# Tuning a nanobody against a DUF4926 domain protein

The target was a DUF4926 domain-containing protein from Ferruginibacter, and the binder was a nanobody (VHH).

Target sequence: MKYSTGQIVTLLNTEYKPAGRAVICRYEKNSHKYEVDFIYPDREKADKITVPEERLILVSDYVHS

Starting nanobody: QVQLVESGGGLVQAGGSLRLSCAASGRTSRIYVMGWFRQAPGKERESVAAINFILDSTHYADSVKGRFTISRDNSKNTVYLQMNSLKPEDTAVYYCAASTRVRSYAESAFGYWGQGTQVTVSS

Backbone model:
């Protein structure tokens, strides 16, 4: 399990480009996906979504120009 | 802050095909869903198709399933609606729309709209 509950990560869109922040809620072992709270930039709302692990990166790992 | 420009509308015979394009420009990094709506004279605007860039999913109205395909060009912030086997009942103004929300396809979730492009299907 790569990420821990409460950890802040960057979510990548289907083009593998940064789409926003997310907070790890739990790992779904059977599907190998993470349930996360996706945090909108305005910070007024979050949406709970489930995404594959490869769509998540550590905040510090943007550096591939 | 986000501009959407539709193209590709026109007049076509029943059974024919058209491809609509919607180019997005401006602050597009927070556009998570793009879709197409249509409005025929005297009718309410209805959802046609949507593509979700976060959930990696597409959605279609029952009336167009199997005939219309939504897709995108990953390099150009452009989505397409391929419309095949067109019927006179597909005649409408088609609107491109974009959303900054990941979980709703309702019209109210779409904050950005194009000007609309007319599609007319003659018998």
């Amino acid at each position: 399990m790569k990420y821990s509950t409460g950890q802040i990560v960057t979510l990548l869109n289907t083009e593998y480009k940064p789409a926003g922040r997310a907070v790890i809620c739990r790992y779904e072992k059977n599907s190998h996906k993470y349930e996360v709270d996706f945090i909108y930039p305005d910070r007024e709302k979050a949406d709970k979504i489930t995404v594959p692990e490869e769509r998540l990166i550590l905040v510090s790992d943007y550096v591939h120009s | 802050q986000v501009q959407l420009v539709e193209s590709g509308g026109g007049l076509v015979q029943a059974g024919g095909s058209l491809r609509l394009s919607c180019a997005a420009s401006g602050r597009t990094s927070r556009i998570y869903v793009m879709g197409w709506f249509r409005q025929a004279p005297g009718k309410e605007r209805e959802s046609v198709a949507a593509i979700n860039f976060i959930l990696d999913s597409t959605h279609y109205a029952d009336s167009v399933k199997g005939r219309f395909t939504i897709s995108r060009d990953n390099s150009k912030n452009t989505v397409y609606l391929q419309m095949n086997s067109l019927k006179p009942e597909d005649t409408a103004v088609y609107y491109c729309a974009a959303s900054t929300r990941v979980r709703s396809y309702a019209e109210s979730a779409f904050g950005y709209w194009g000007q609309g492009t007319q599609v007319t299907v003659s018998s």

All structures and binding effects here were computed estimates that only experiments could confirm. Numbering runs sequentially along each chain, without an antibody scheme.

The starting design engaged the target with all three CDR loops. CDR1 rested on target A19, F38, Y40 and P41. CDR2 lay against target L11, N13, T14 and I49, while framework R72 formed a salt bridge with target E15. CDR3 reached target F38, Y40 and the D47–I49 strand.

Each step swapped nanobody residues in the parent sequence, the best design up to that point, and was compared with it.

## Step 1: T100R

T100, in CDR3, only grazed target Y40. Swapping it for arginine left predicted affinity about the same, and the parent stayed. The longer side chain also just grazed Y40, apparently finding no partner for its charge.

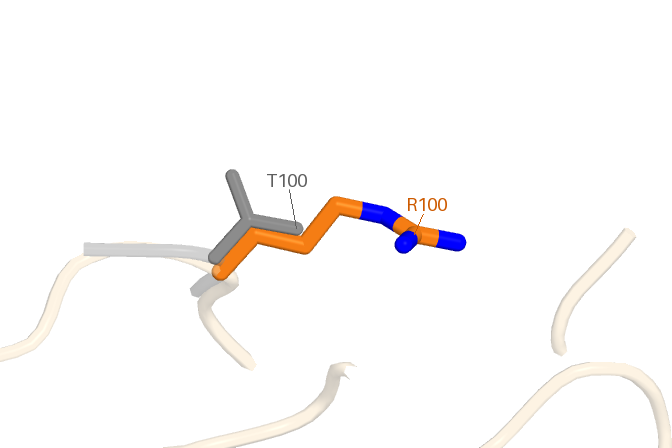
T100R, with no target residue near enough to draw; close-ups show old side chains in gray, new ones in orange and target residues in blue. Dashes in these pictures mark polar contacts in a single prediction; the text counts only contacts that most of the models share.

## Step 2: R101K

R101, also in CDR3, leaned on target Y40. The calculation disfavored lysine here, and the variant could not be placed reliably on the target. Both residues are positive, so the loss may reflect arginine's flat guanidinium group lying better against an aromatic ring.

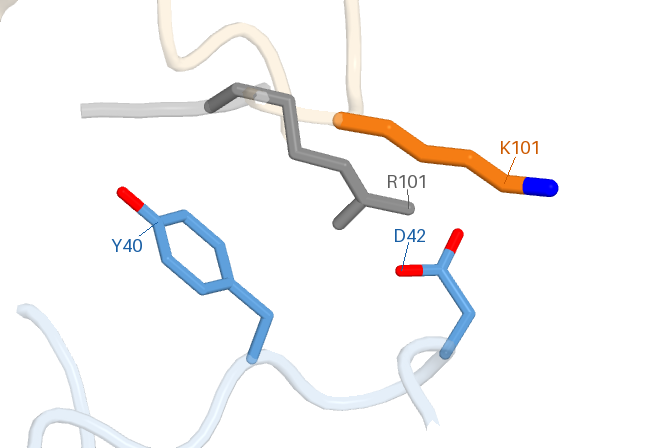
R101K with target Y40 and D42.

## Step 3: I54V+D56T+R101W+R103Y

In CDR2, I54 touched target L11 and N13 and hydrogen-bonded through its backbone to target R55, while D56 met target T14. In CDR3, R101 touched target Y40, and R103 lay along target D47 and I49, bonding to the K48 backbone. Predicted affinity decreased sharply. No dependable binding mode emerged, and no single swap could be blamed.

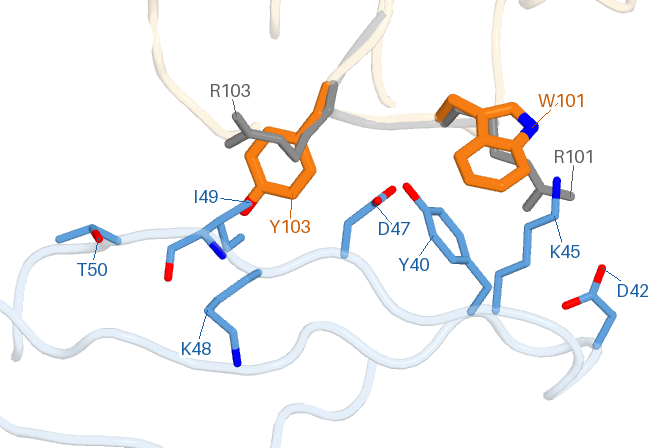
R103Y and R101W, overlaid on the parent's pose, with target Y40, D42, K45 and D47–T50.

## Step 4: R30Y+Y32K+R101M+V102W

In CDR1, R30 touched target P41, and Y32 nestled against target A19, F38 and Y40, hydrogen-bonding to the A19 backbone. In CDR3, R101 met target Y40, while V102 touched target F38 and D47 and made a backbone hydrogen bond to Y40. The calculation strongly disfavored this set, and its placement was uncertain. Losing the tyrosine ring or crowding in a tryptophan may have disturbed the aromatic patch.

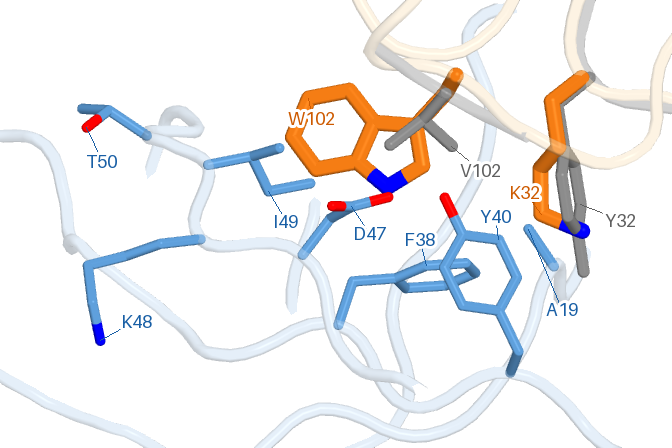
V102W and Y32K, overlaid on the parent's pose, with target A19, F38, Y40 and D47–T50.

## Step 5: L55S

L55, in CDR2, sat against target I49. With serine there, predicted affinity decreased. The model settled on no clear arrangement, but a small polar side chain would plausibly leave that isoleucine without a hydrophobic partner.

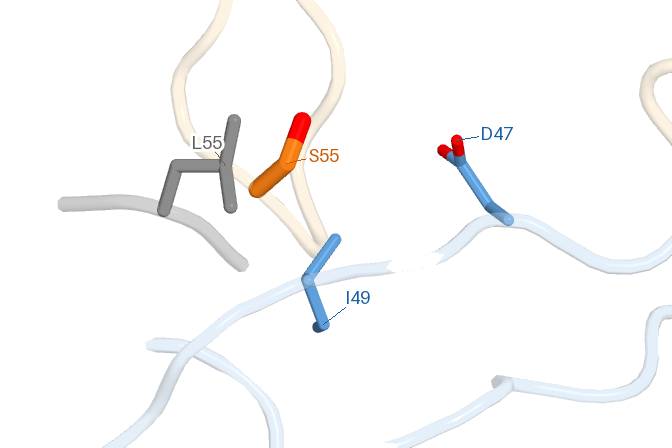
L55S with target D47 and I49.

## Step 6: F53V+L55F+R101K+R103K

F53, in CDR2, hydrogen-bonded through its backbone to target T14, and L55 touched target I49. R101 and R103 met target Y40 and the D47–I49 strand, respectively. This combination was disfavored by the calculation, and its contacts could not be trusted. R101K had already lost on its own, so little could be inferred about the other swaps.

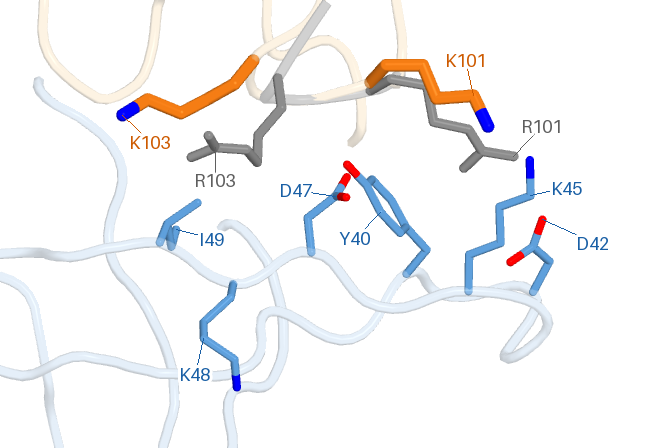
R103K and R101K, overlaid on the parent's pose, with target Y40, D42, K45 and D47–I49.

## Step 7: Y32R

Y32 lay against target A19, F38 and Y40 and bonded to the A19 backbone. Arginine in its place lowered predicted affinity and left the binding mode unresolved. A flexible, charged chain was probably a poor substitute for a ring that could both cover nonpolar surface and offer a hydroxyl.

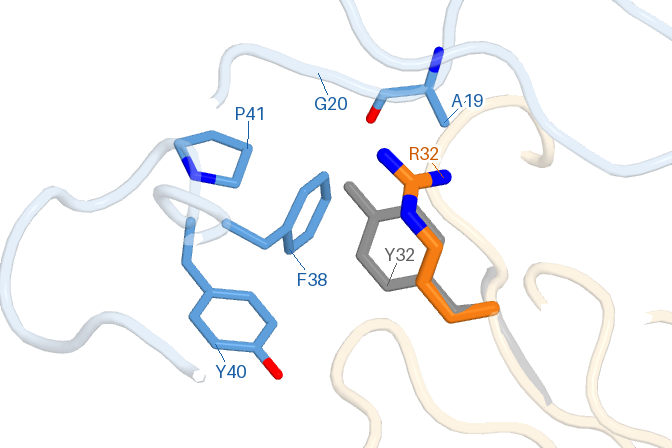
Y32R, overlaid on the parent's pose, with target A19, G20, F38, Y40 and P41.

## Step 8: F53N

F53 held target T14 through backbone hydrogen bonds. The calculation favored asparagine, and this variant became the parent sequence. N53 kept the same bonds, while nanobody R72 lost its close packing against target E15. These contacts did not explain the gain, though a small polar residue may suit this CDR2 position better than a large hydrophobic ring.

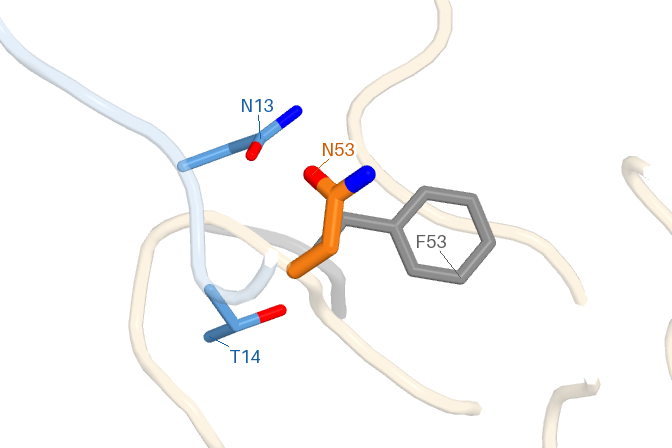
F53N with target N13 and T14.

## Step 9: R30N+I54M+R101T+R103Y

R30 touched target P41, I54 met target L11, N13 and R55, R101 now only skimmed target Y40, and R103 followed the target's D47–I49 strand. Predicted affinity fell steeply.

M54 reached further, to target A19 and F38, and nanobody R72 regained its packing on target E15. However, N30 and T101 made only glancing contacts, Y103 lacked the contact with target I49, and nanobody Y32 lost its bond to target A19. Methionine may have intruded on Y32's site, but the swaps were not separated.

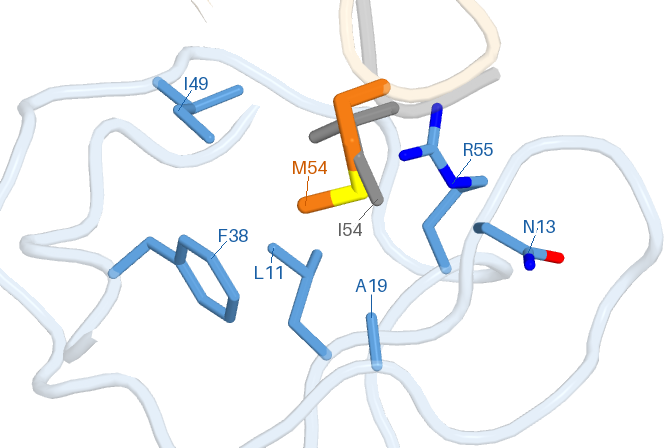
I54M with target L11, N13, A19, F38, I49 and R55.

## Step 10: V102I

V102 sat among target F38, Y40 and D47, with its backbone bonded to Y40. The calculation was indifferent to isoleucine, so valine stayed. I102 made the same contacts, although nanobody R103 slipped off target I49. The site seemed to tolerate an extra carbon without rewarding it.

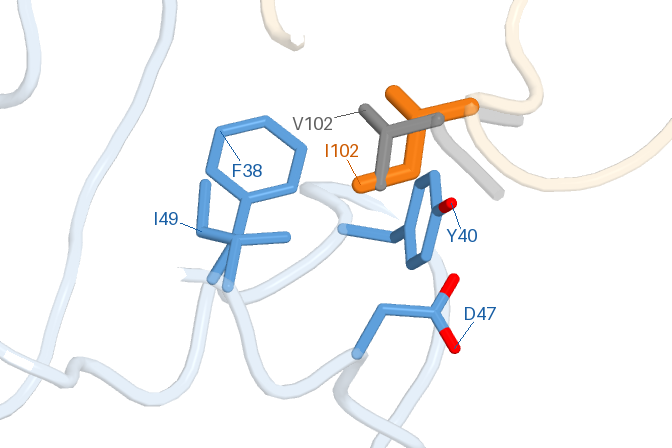
V102I with target F38, Y40, D47 and I49.

## Step 11: V102A

The same valine, against target F38, Y40 and D47, was shortened to alanine. Predicted affinity decreased. A102 kept the backbone bond and contact with Y40 but no longer reached F38 or D47, and a new contact between nanobody R30 and target D42 did not compensate. The site probably needed at least valine's bulk.

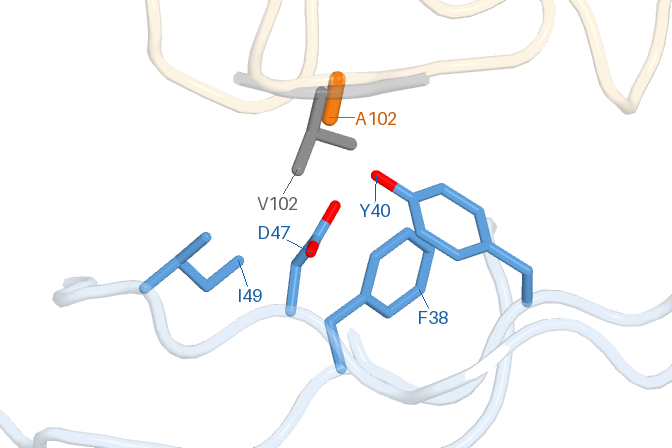
V102A with target F38, Y40, D47 and I49.

## Step 12: Y32D+N53K+I54A+L55W

Y32 engaged target A19, F38 and Y40, N53 bonded to target T14, I54 met target L11, N13 and R55, and L55 touched target I49. The calculation disfavored these swaps by a wide margin and gave no credible docking arrangement. Reshaping so many nonpolar contacts at once likely spoiled the fit.

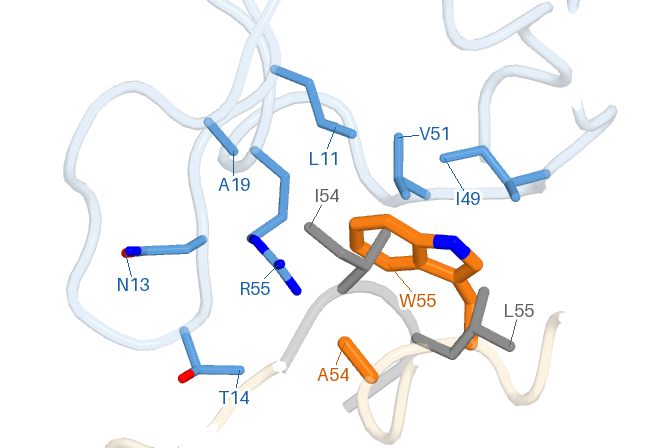
I54A and L55W with target L11, N13, T14, A19, I49, V51 and R55.

## Step 13: R101D

R101 made only a glancing contact with target Y40. Reversing its charge increased predicted affinity, and the swap entered the parent sequence. D101 formed a salt bridge with target K45, and the backbone of nanobody T100 gained a hydrogen bond to target R43. Pairing with this basic loop, which lysine in step 2 could not offer, apparently outweighed sitting near the like-charged target D47.

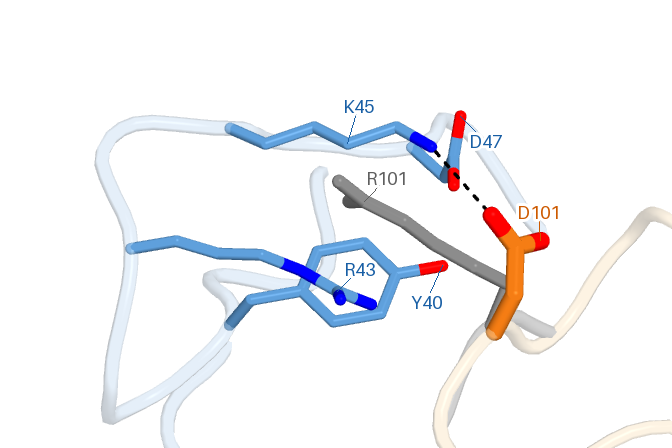
R101D with target Y40, R43, K45 and D47.

## Step 14: T100M+R103N+S104D+S108E

All these swaps lay in CDR3. T100 bonded through its backbone to target R43, and R103 touched target I49 and formed a salt bridge with target D47. S104 and S108 had no lasting target contact. The set was favored by the calculation and carried forward whole.

M100 kept the backbone bond, N103 gave up the arginine's contacts but bonded to the target K48 backbone, and D104 and E108 made no steady contact. Nanobody D101 added a salt bridge with target R43 and was no longer close to D47. A more acidic CDR3 may have settled better against the basic loop, though no swap could be credited alone.

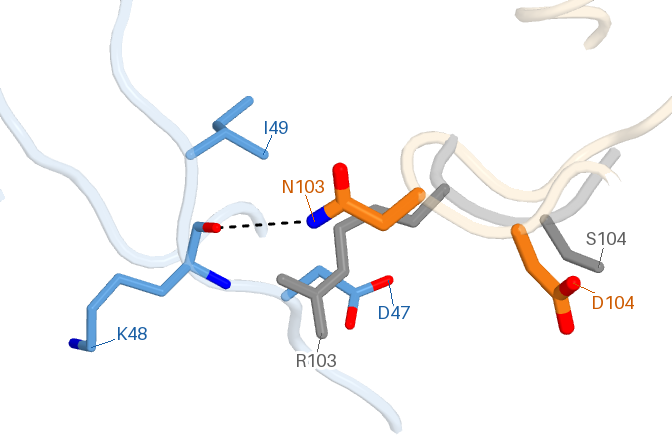
R103N and S104D with target D47, K48 and I49.

## Step 15: N53F

N53, whose backbone bonded to target T14, was returned to phenylalanine. Predicted affinity dropped markedly. The backbone bonds survived, and nanobody R72 even gained a hydrogen bond to T14, so contacts again offered no explanation. Together with step 8, this showed a computed preference for asparagine in two different backgrounds.

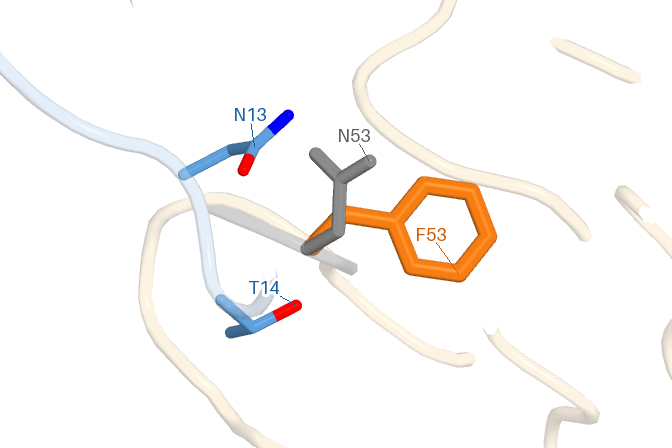
N53F with target N13 and T14.

## Step 16: G111P

G111, near the end of CDR3, had no persistent contact with the target. Proline left predicted affinity essentially unchanged and was not kept. It made no steady contact either, and any stiffening of the loop brought no evident benefit.

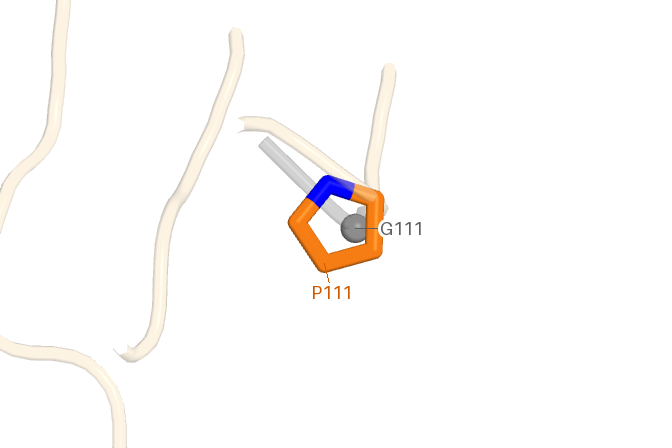
G111P, with no target residue near enough to draw.

## The resulting design and what the target wants

The best design came from step 14 and carried F53N+T100M+R101D+R103N+S104D+S108E. Its predicted affinity was far higher than the starting design's, and its interface was modelled with moderate confidence.

Final nanobody: QVQLVESGGGLVQAGGSLRLSCAASGRTSRIYVMGWFRQAPGKERESVAAINNILDSTHYADSVKGRFTISRDNSKNTVYLQMNSLKPEDTAVYYCAASMDVNDYAEEAFGYWGQGTQVTVSS

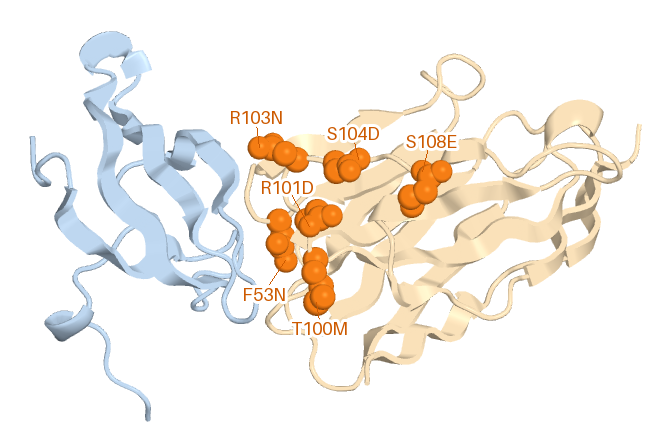
The final complex, with the target in pale blue, the nanobody in pale orange and side chains that differ from the start as orange spheres.

The predictions favored nonpolar cover for the target's F38 and Y40 patch, from tyrosine at nanobody position 32 and valine or isoleucine at 102. They also favored leucine over serine at 55, against target I49. I54 covered target L11 and N13 but was never varied alone.

Around this core, the predictions favored aspartate at 101, facing target R43 and K45, and asparagine at 53, where the backbone held target T14. N103 bonded to the target K48 backbone, though it was supported only as part of a group. Nanobody R30 and R72 supplied salt bridges to target D42 and E15, so the suitable charge depended on the local patch.

The computed results argued against arginine at 32, phenylalanine at 53, a positive charge at 101, and trimming the side chains at 55 or 102. Every multiple swap that altered Y32 or I54 was strongly disfavored, while single swaps at 100 and 111 made little predicted difference.